# Mutating a minibinder against a Fusarium protein

The target is a Fusarium protein listed as "Chromosome 2, complete genome", possibly a single domain of it.

Target sequence: MHFPTIFAGVAAFSSAVMAAPPKQKPYVGVAIMTVNAPISGEQSTLPQNVPLGVLTHQDGVQVTELQIANVFSTVKGVKAPAEDQVVCQMYKDQYATLPGSAEFTVKKDAKISTNSVPLGWILCRVKASS

Starting binder, 71 residues: QNFPPSYISNVTKESYRKLVRLLKEEYGVPEEKAYEEYVEIFEEAAKRSGGRPLDDEEFLEVFEEILEARQ

Predicted structure:
């Protein structure tokens, strides 16, 4: 089982990039709507920005459904991929070996459960061109 | 900073897209900054509500108040 290339570099913590505030670096990302809408209980939605190719997690978040709202770039002069070329998936583990959701796209949401479950690790990627 | 996740029950893809467009077109926020600005304003709105759910109209009102104050 292979991590995305970016997370495969986690063991290389000697990089100065890991010591800097990561969210200050320009990136291409996906706006994810993390929906918690259990059958009993209040509904809520948490928008999260997930960089392409980076397993992303937030502790203490509950989820019933994941959606893609937008694909964007914070890099000046760099155009984000077309929204329909991006796919995301949540995994139960930080190594992306155990799927925790179906794949989801801007056209197809991932309905995970009718009861809240802990948010796992979200990975977003650009679909292969062929 | 143990505030709960946002309790904004009616935030949808459409609402998100509308507000990001507002940031860019009405307030002149550059494309490369608009999406992080949205999250910052969302987090401030959630903090001001103290964890009480905001409906669409309340959220929009608070969102615009925070945005105006940041100008």
């Amino acid at each position: 089982m292979h991590f995305p290339t970016i997370f495969a570099g986690v063991a290389a913590f000697s990089s100065a990039v890991m010591a800097a505030p990561p969210k200050q670096k320009p990136y291409v990302g996906v706006a994810i709507m993390t929906v918690n809408a259990p059958i009993s209980g209040e509904q809520s939605t948490l928008p999260q920005n997930v960089p392409l190719g980076v397993l992303t997690h937030q502790d203490g978040v509950q989820v019933t459904e994941l959606q893609i709202a937008n694909v964007f770039s914070t890099v000046k002069g760099v155009k984000a991929p077309a929204e329909d070329q991006v796919v995301c998936q949540m995994y139960k583990d930080q190594y992306a070996t155990l799927p925790g959701s179906a794949e989801f796209t801007v056209k197809k949401d991932a309905k995970i459960s009718t009861n809240s479950v802990p948010l796992g690790w979200i990975l977003c990627r650009v679909k292969a061109s062929s | 900073q143990n505030f709960p996740p946002s309790y904004i029950s009616n935030v949808t893809k459409e609402s998100y897209r509308k507000l990001v467009r507002l940031l860019k077109e009405e307030y002149g926020v550059p494309e490369e900054k608009a999406y992080e600005e949205y999250v910052e304003i969302f987090e401030e709105a959630a903090k001001r509500s103290g964890g009480r759910p905001l409906d669409d109209e309340e959220f929009l009102e608070v969102f615009e108040e925070i945005l105006e104050a940041r100008q």

All structures and outcomes here are predicted by models, and none has been checked by experiment.

## Glutamate 36 to alanine

Glu36, in the binder's second helix, lies against the target's Tyr27 and hydrogen-bonds to it. With alanine there, predicted binding is much weaker than for the starting design, which remains the incumbent, the best design so far. No reliable pose emerges, plausibly because a methyl group can neither accept the hydrogen bond nor reach as far.

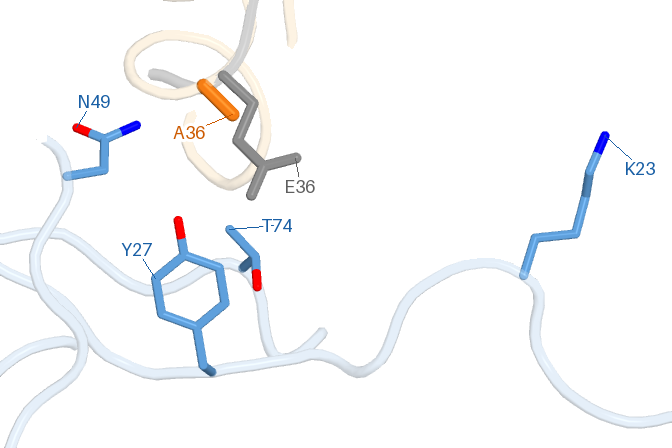
Glutamate 36 to alanine near target Tyr27, with the old side chain gray, the new one orange and target residues blue. The close-ups each come from a single predicted structure, whose polar contacts are dashed; the text counts only contacts that most of the models share.

## Glutamate 32 to leucine and tyrosine 38 to histidine

The binder's Glu32 rests on target Thr74 and Lys76, and its Tyr38 on target Pro47. Together the mutations weaken predicted binding sharply.

In a shifted pose, Leu32 keeps only target Thr74, His38 merely grazes target Asn49, and binder Glu36 loses its hydrogen bond. Either the lost charge or the smaller ring could be responsible.

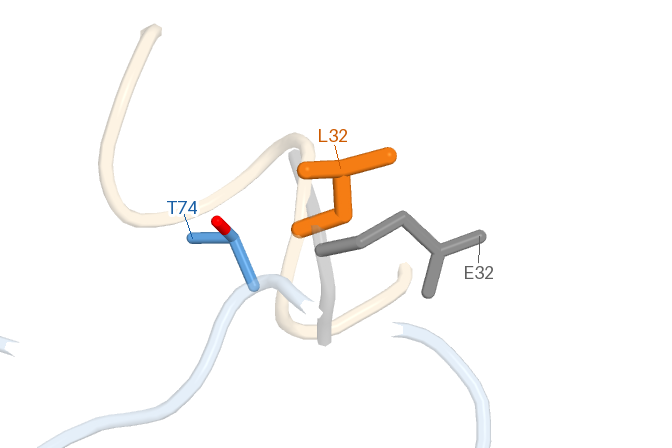
Glutamate 32 to leucine beside target Thr74, with the old binder overlaid on the new pose.

## Arginine 17 to lysine

Arg17, in the binder's first helix, hydrogen-bonds to the backbone of target Ala69 and forms a salt bridge with target Glu83. Predicted binding is weaker with lysine. The pose moves, and Lys17 hardly reaches Ala69. Since the charge is preserved, arginine's length and branched hydrogen-bonding tip probably matter.

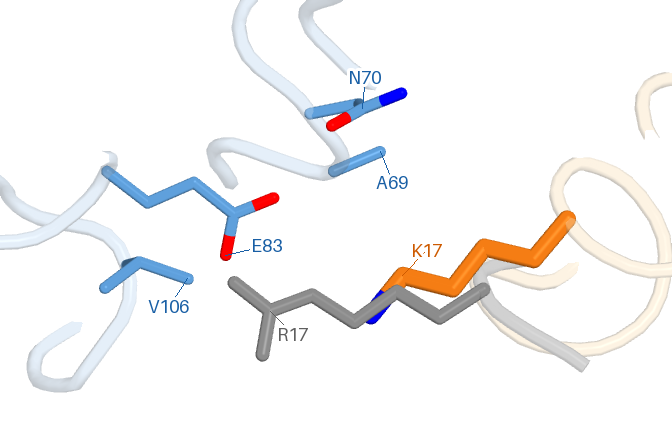
Arginine 17 to lysine, with target Ala69, Asn70, Glu83 and Val106.

## Valine 11 to phenylalanine and isoleucine 41 to phenylalanine

Binder Val11 sits in a loop against target Thr45, while Ile41, in the second helix, has no consistent target contact. The variant is predicted to bind far more weakly, and its placement is uncertain. A bulky ring might crowd the interface at position 11 or disturb the binder's own packing at 41.

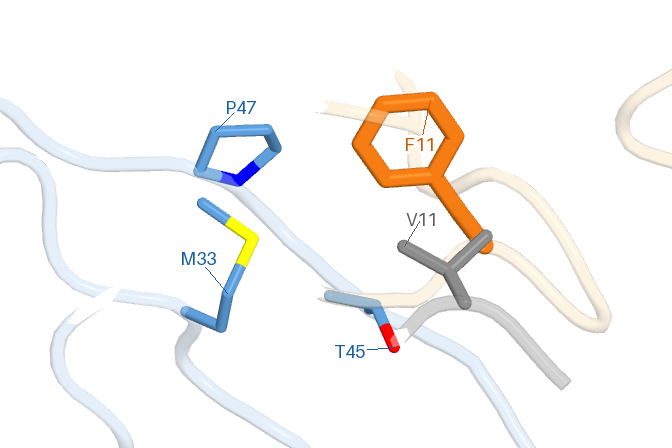
Valine 11 to phenylalanine, with target Met33, Thr45 and Pro47.

## Isoleucine 8 to valine and arginine 17 to alanine

The binder's loop residue Ile8 brushes target Ser44 and Thr45, whereas its Arg17 bonds to target Ala69 and Glu83. Predicted binding falls steeply, leaving no dependable pose. Given the lysine result, losing arginine is the likelier cause, though the valine is not tested alone.

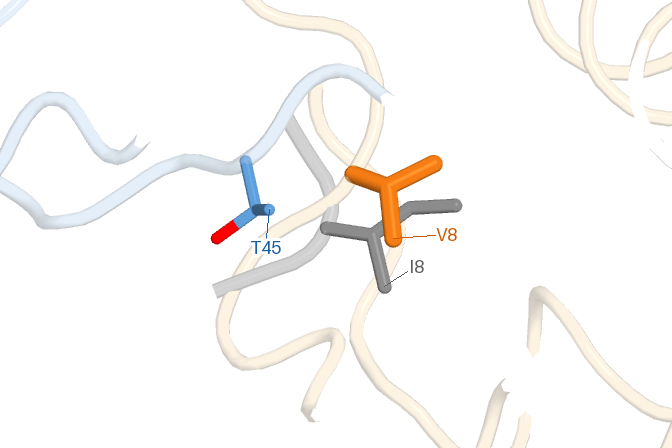
Isoleucine 8 to valine beside target Thr45.

## Glutamate 31 to leucine

Glu31, in the loop before the binder's second helix, only skims target Ser73. Leucine gives much weaker predicted binding and no settled pose. So faint a contact does not explain the loss.

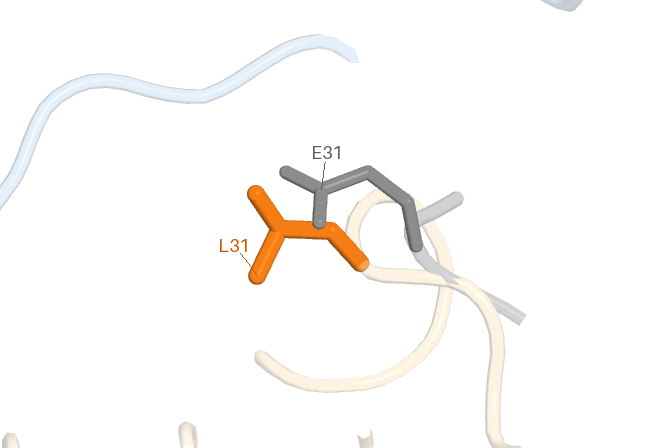
Glutamate 31 to leucine, with no target residue close enough to draw.

## Tyrosine 16 to phenylalanine

From the binder's first helix, Tyr16 covers Ala31, Met33, Ala69 and Asn70 on the target's strands. Removing its hydroxyl makes predicted binding far weaker.

Phe16 trades target Asn70 for Pro47 as the pose shifts. Binder Tyr7 gains target Leu46, but binder Glu36 leaves target Tyr27 and binder Lys13 stops packing against target Ile68. The hydroxyl may help orient the binder, although it shows no hydrogen bond to the target.

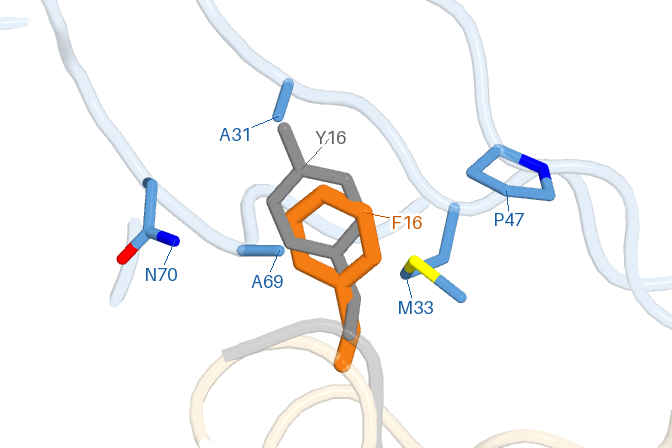
Tyrosine 16 to phenylalanine among target Ala31, Met33, Pro47, Ala69 and Asn70, with the old binder overlaid on the new pose.

## Isoleucine 8 to asparagine and tyrosine 35 to phenylalanine

Binder Ile8 lightly touches target Ser44 and Thr45. Binder Tyr35, in the second helix, lies against target Asn70 and Phe72, and its backbone hydrogen-bonds to target Asn49. The pair is much weaker in predicted binding and cannot be placed reliably. The missing hydroxyl or the loss of a hydrophobic loop residue may be at fault.

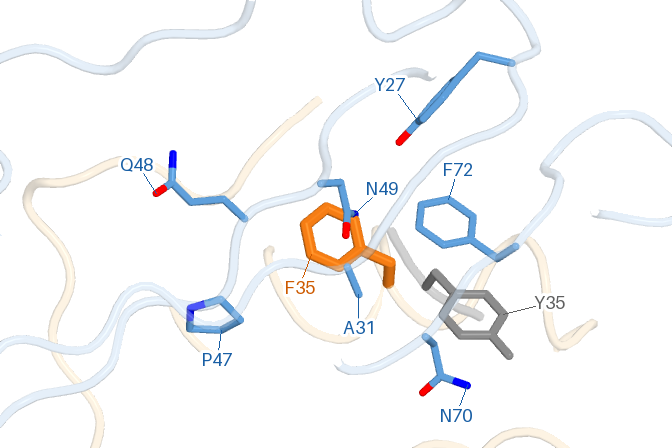
Tyrosine 35 to phenylalanine near target Asn49, Asn70 and Phe72, with the variant overlaid on the earlier design's pose.

## Tyrosine 16 to valine and arginine 17 to tryptophan

These binder neighbours both touch target Ala69, with Tyr16 also covering the patch around target Met33 and Arg17 pairing with target Glu83. Replacing both greatly weakens predicted binding, and no convincing complex forms. Valine is probably too short for the patch, and tryptophan cannot make a salt bridge, but their shares of the loss are unknown.

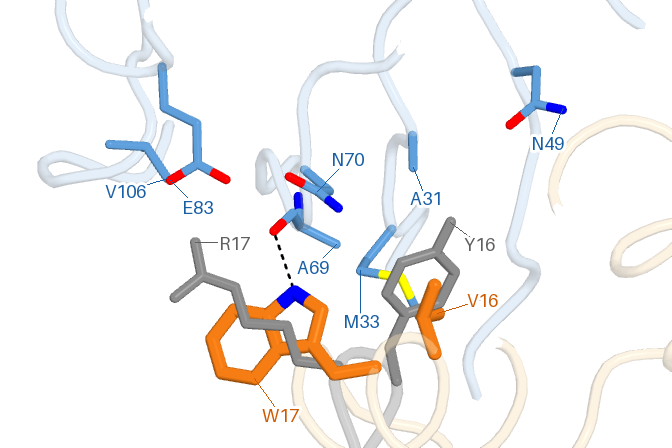
Tyrosine 16 to valine and arginine 17 to tryptophan, near target Ala31, Met33, Ala69 and Glu83.

## Tyrosine 16 to leucine

This mutation puts an aliphatic side chain where the binder's ring spans target Ala31, Met33, Ala69 and Asn70. Predicted binding is far weaker.

Leu16 retains only Met33. The shifted binder gains hydrogen bonds from its Ser9 to target Thr45, but loses those to target Ile68 and Asn49. Taken with phenylalanine, this suggests that hydrophobicity alone is insufficient here.

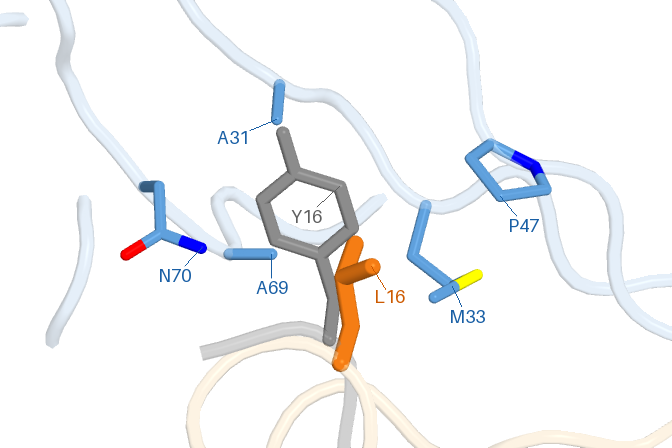
Tyrosine 16 to leucine near target Ala31, Met33, Ala69 and Asn70, with the old binder overlaid on the new pose.

## Lysine 13 to arginine and proline 53 to lysine

Lys13, in the binder's first helix, lies along target Gln67, Ile68 and Ala69, hydrogen-bonds to the backbones of target Ile68 and Val106, and pairs with target Asp109. Binder Pro53, in a loop, grazes target Glu42. Predicted binding is stronger, and the variant becomes the incumbent, carrying both mutations forward.

Arg13 keeps the salt bridge, the Ile68 hydrogen bond and the packing against Gln67 and Ala69, while Lys53 still only grazes Glu42. No added contact explains the gain. Arginine may pair better with Asp109, or lysine may feel Glu42's negative charge.

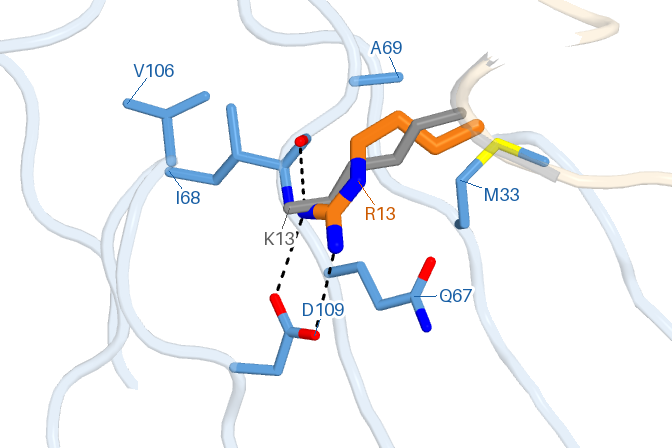
Lysine 13 to arginine, with target Gln67, Ile68, Ala69, Val106 and Asp109.

## Glutamate 32 to tryptophan

The incumbent's Glu32 rests against target Thr74. Tryptophan weakens predicted binding. In an altered pose, Trp32 touches target Thr74 and Lys76, and binder Phe42 reaches target Leu46. Despite the added contacts, this polar, lysine-bearing target loop may suit an acid better than a large ring.

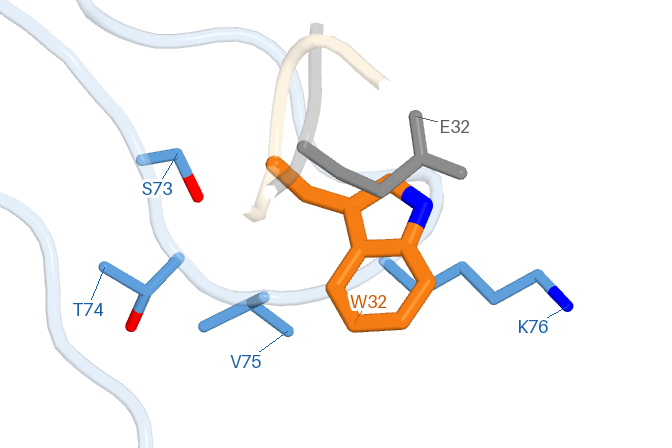
Glutamate 32 to tryptophan beside target Ser73 through Lys76, with the old binder overlaid on the new pose.

## Glutamate 40 to isoleucine

Glu40, in the binder's second helix, makes no lasting target contact. With isoleucine, predicted binding comes out weaker. Ile40 finds no partner either, and binder Phe42 gains target Leu46, so the contacts offer no explanation. A β-branched residue may be less comfortable in this helix.

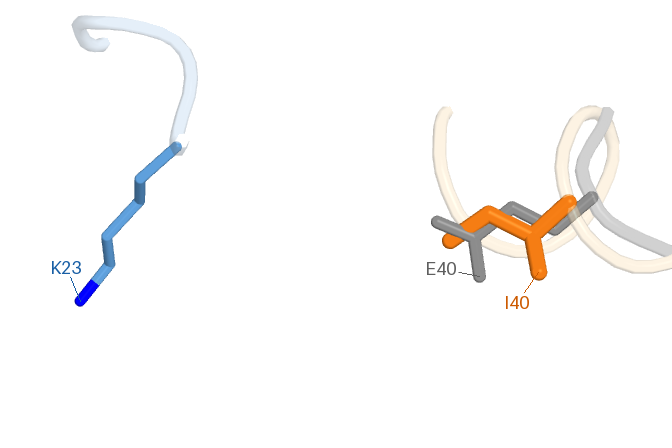
Glutamate 40 to isoleucine, with target Lys23.

## Phenylalanine 3 to tyrosine

Near the binder's N-terminus, Phe3 just brushes target Gln58. Predicted binding is about the same with tyrosine, and the incumbent stays. Tyr3 has no persistent contact, suggesting that this position contributes little.

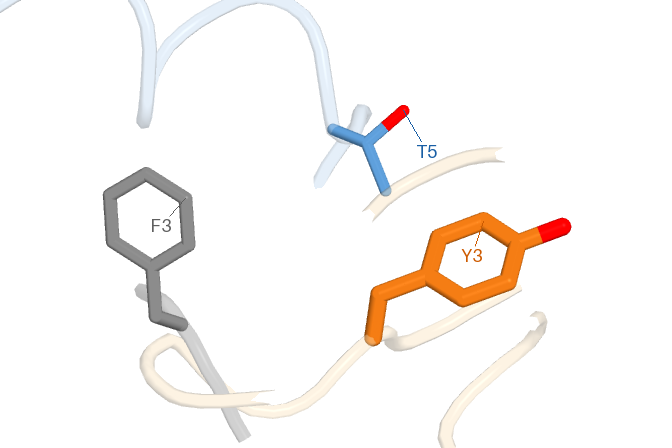
Phenylalanine 3 to tyrosine near target Thr5, with the old binder overlaid on the new pose.

## Valine 39 to tyrosine

Val39, in the binder's second helix, is in marginal contact with target Pro47 and Asn49. The mutation leaves predicted binding much weaker. Tyr39 settles against Pro47 and binder Phe42 reaches target Leu46, but binder Tyr35 loses its backbone hydrogen bond to Asn49. The larger ring may wedge that bond apart.

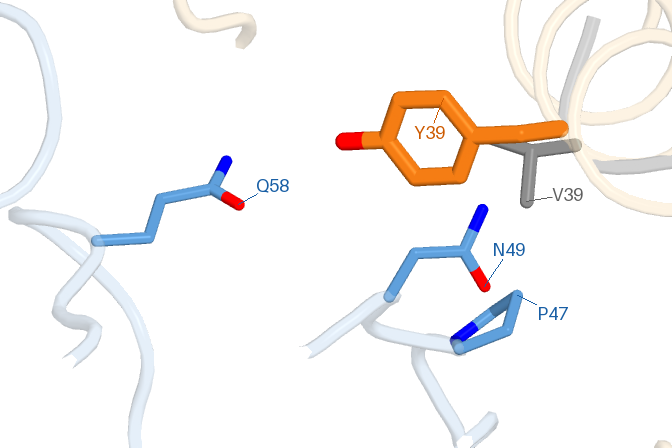
Valine 39 to tyrosine, with target Pro47, Asn49 and Gln58.

## Asparagine 2 to threonine and phenylalanine 3 to histidine

The binder's Asn2 and Phe3 skim target Asp59 and Gln58, respectively. Changing both makes little difference to predicted binding, and neither mutation is kept. Neither new residue holds a contact, as would fit a loose terminus.

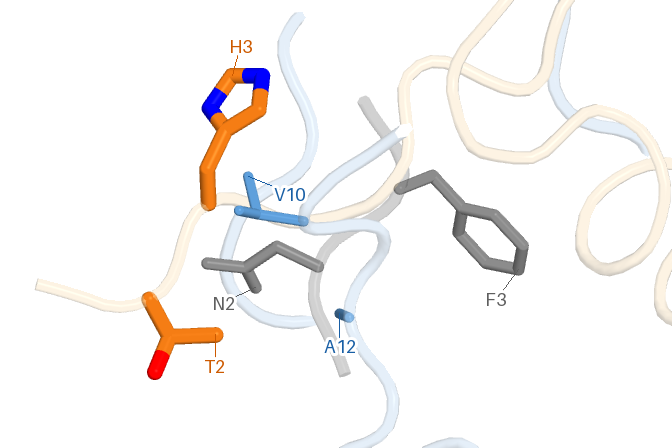
Asparagine 2 to threonine and phenylalanine 3 to histidine near target Val10 and Ala12, with the old binder overlaid on the new pose.

## Arginine 13 to lysine and glutamate 32 to lysine

Binder Arg13 engages target Gln67, Ile68, Ala69 and Asp109, and binder Glu32 touches target Thr74. With lysine at both positions, predicted binding is far weaker.

The pose shifts. Lys13 keeps Ala69 and Asp109 but bonds to the backbone of target Val106 instead of Ile68. Lys32 stays on Thr74, where nearby target Lys76 might repel it. Because both change together, the variant does not isolate arginine's value.

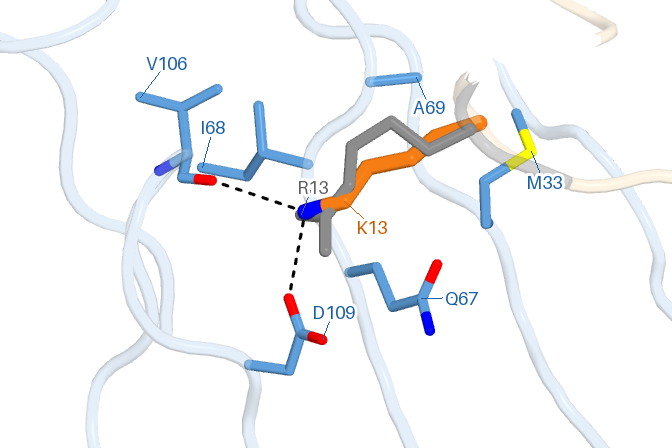
Arginine 13 to lysine, with target Gln67, Ile68, Ala69, Val106 and Asp109.

## Asparagine 2 to aspartate

Binder Asn2 has only a glancing contact with target Asp59. Predicted binding is essentially unchanged, so the incumbent stands. Asp2 has no regular partner, and its charge is probably too remote to matter.

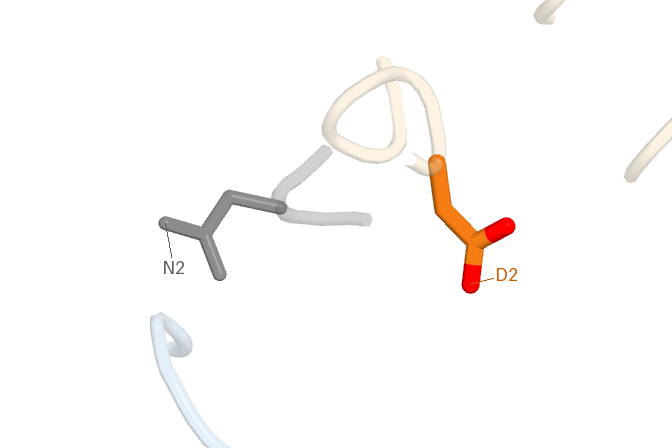
Asparagine 2 to aspartate, with the old binder overlaid on the new pose and no target residue close enough to draw.

## Serine 9 to isoleucine

Ser9, in the loop before the binder's first helix, scarcely meets target Gln43. Isoleucine strengthens predicted binding, and this variant becomes the incumbent.

As the pose shifts, Ile9 forms a backbone-to-backbone hydrogen bond with target Thr45. Binder Tyr7 and Asn10 also gain hydrogen bonds to Thr45, and binder Ile8 settles against target Glu42. Isoleucine favors an extended backbone, which may align the loop with the target's strand.

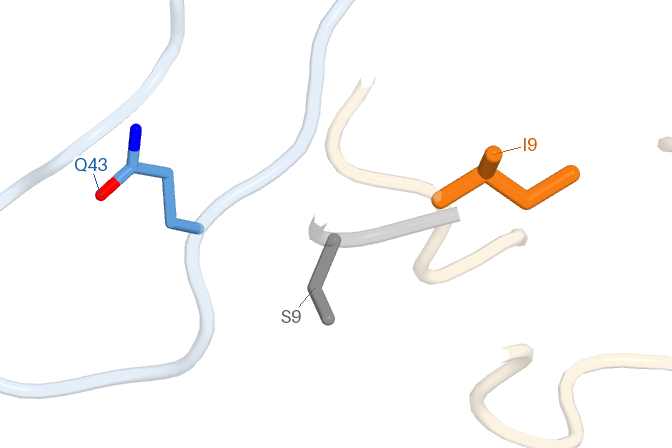
Serine 9 to isoleucine beside target Gln43.

## Serine 9 to isoleucine, lysine 13 to arginine and proline 53 to lysine together

The best design overall carries these three mutations. Its predicted binding is much stronger than the starting design's, and its interface is modelled with confidence. Binder Lys53 now forms a salt bridge with target Glu42, while binder Arg17 keeps its bond to target Ala69 but no longer pairs with target Glu83.

Final binder: QNFPPSYIINVTRESYRKLVRLLKEEYGVPEEKAYEEYVEIFEEAAKRSGGRKLDDEEFLEVFEEILEARQ

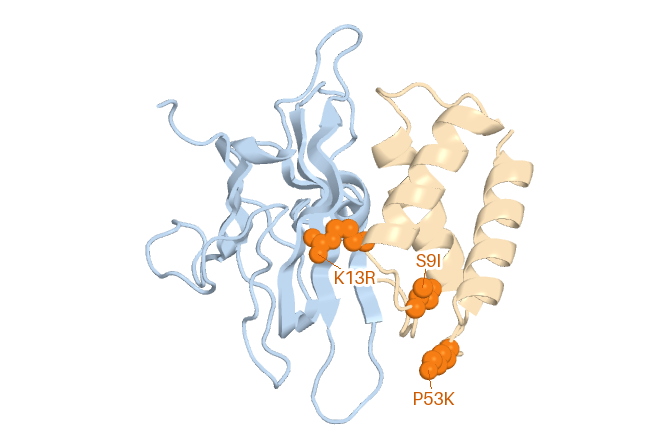
The final complex, with the target pale blue, the binder pale orange and side chains that differ from the start as orange spheres.

## What this target wants from a binder

The predictions favor aromatic side chains over the target's strands. Binder Tyr16 covers the patch around target Met33 and Ala69, where neither phenylalanine nor leucine can replace it. Binder Tyr35 lies on target Asn70 and Phe72, and binder Tyr38 and Phe42 on target Pro47, though none of these three is tested alone.

Around them, the models favor long polar side chains: binder Arg17 reaching the backbone of target Ala69, binder Glu36 bonding to target Tyr27, and binder Glu32 beside target Thr74 and Lys76. Binder Arg13 and Lys53, supported only as a pair, meet the target's acidic Asp109 and Glu42. Isoleucine is preferred to serine at binder position 9, apparently helping the loop pair with target Thr45.

The predictions argue against shortening binder residues 16, 17 or 36, placing large rings at 32 or 39, and swapping Glu31 or Glu40 for hydrophobic residues, even though those two hardly meet the target. The changes tried at binder positions 2 and 3 make little predicted difference.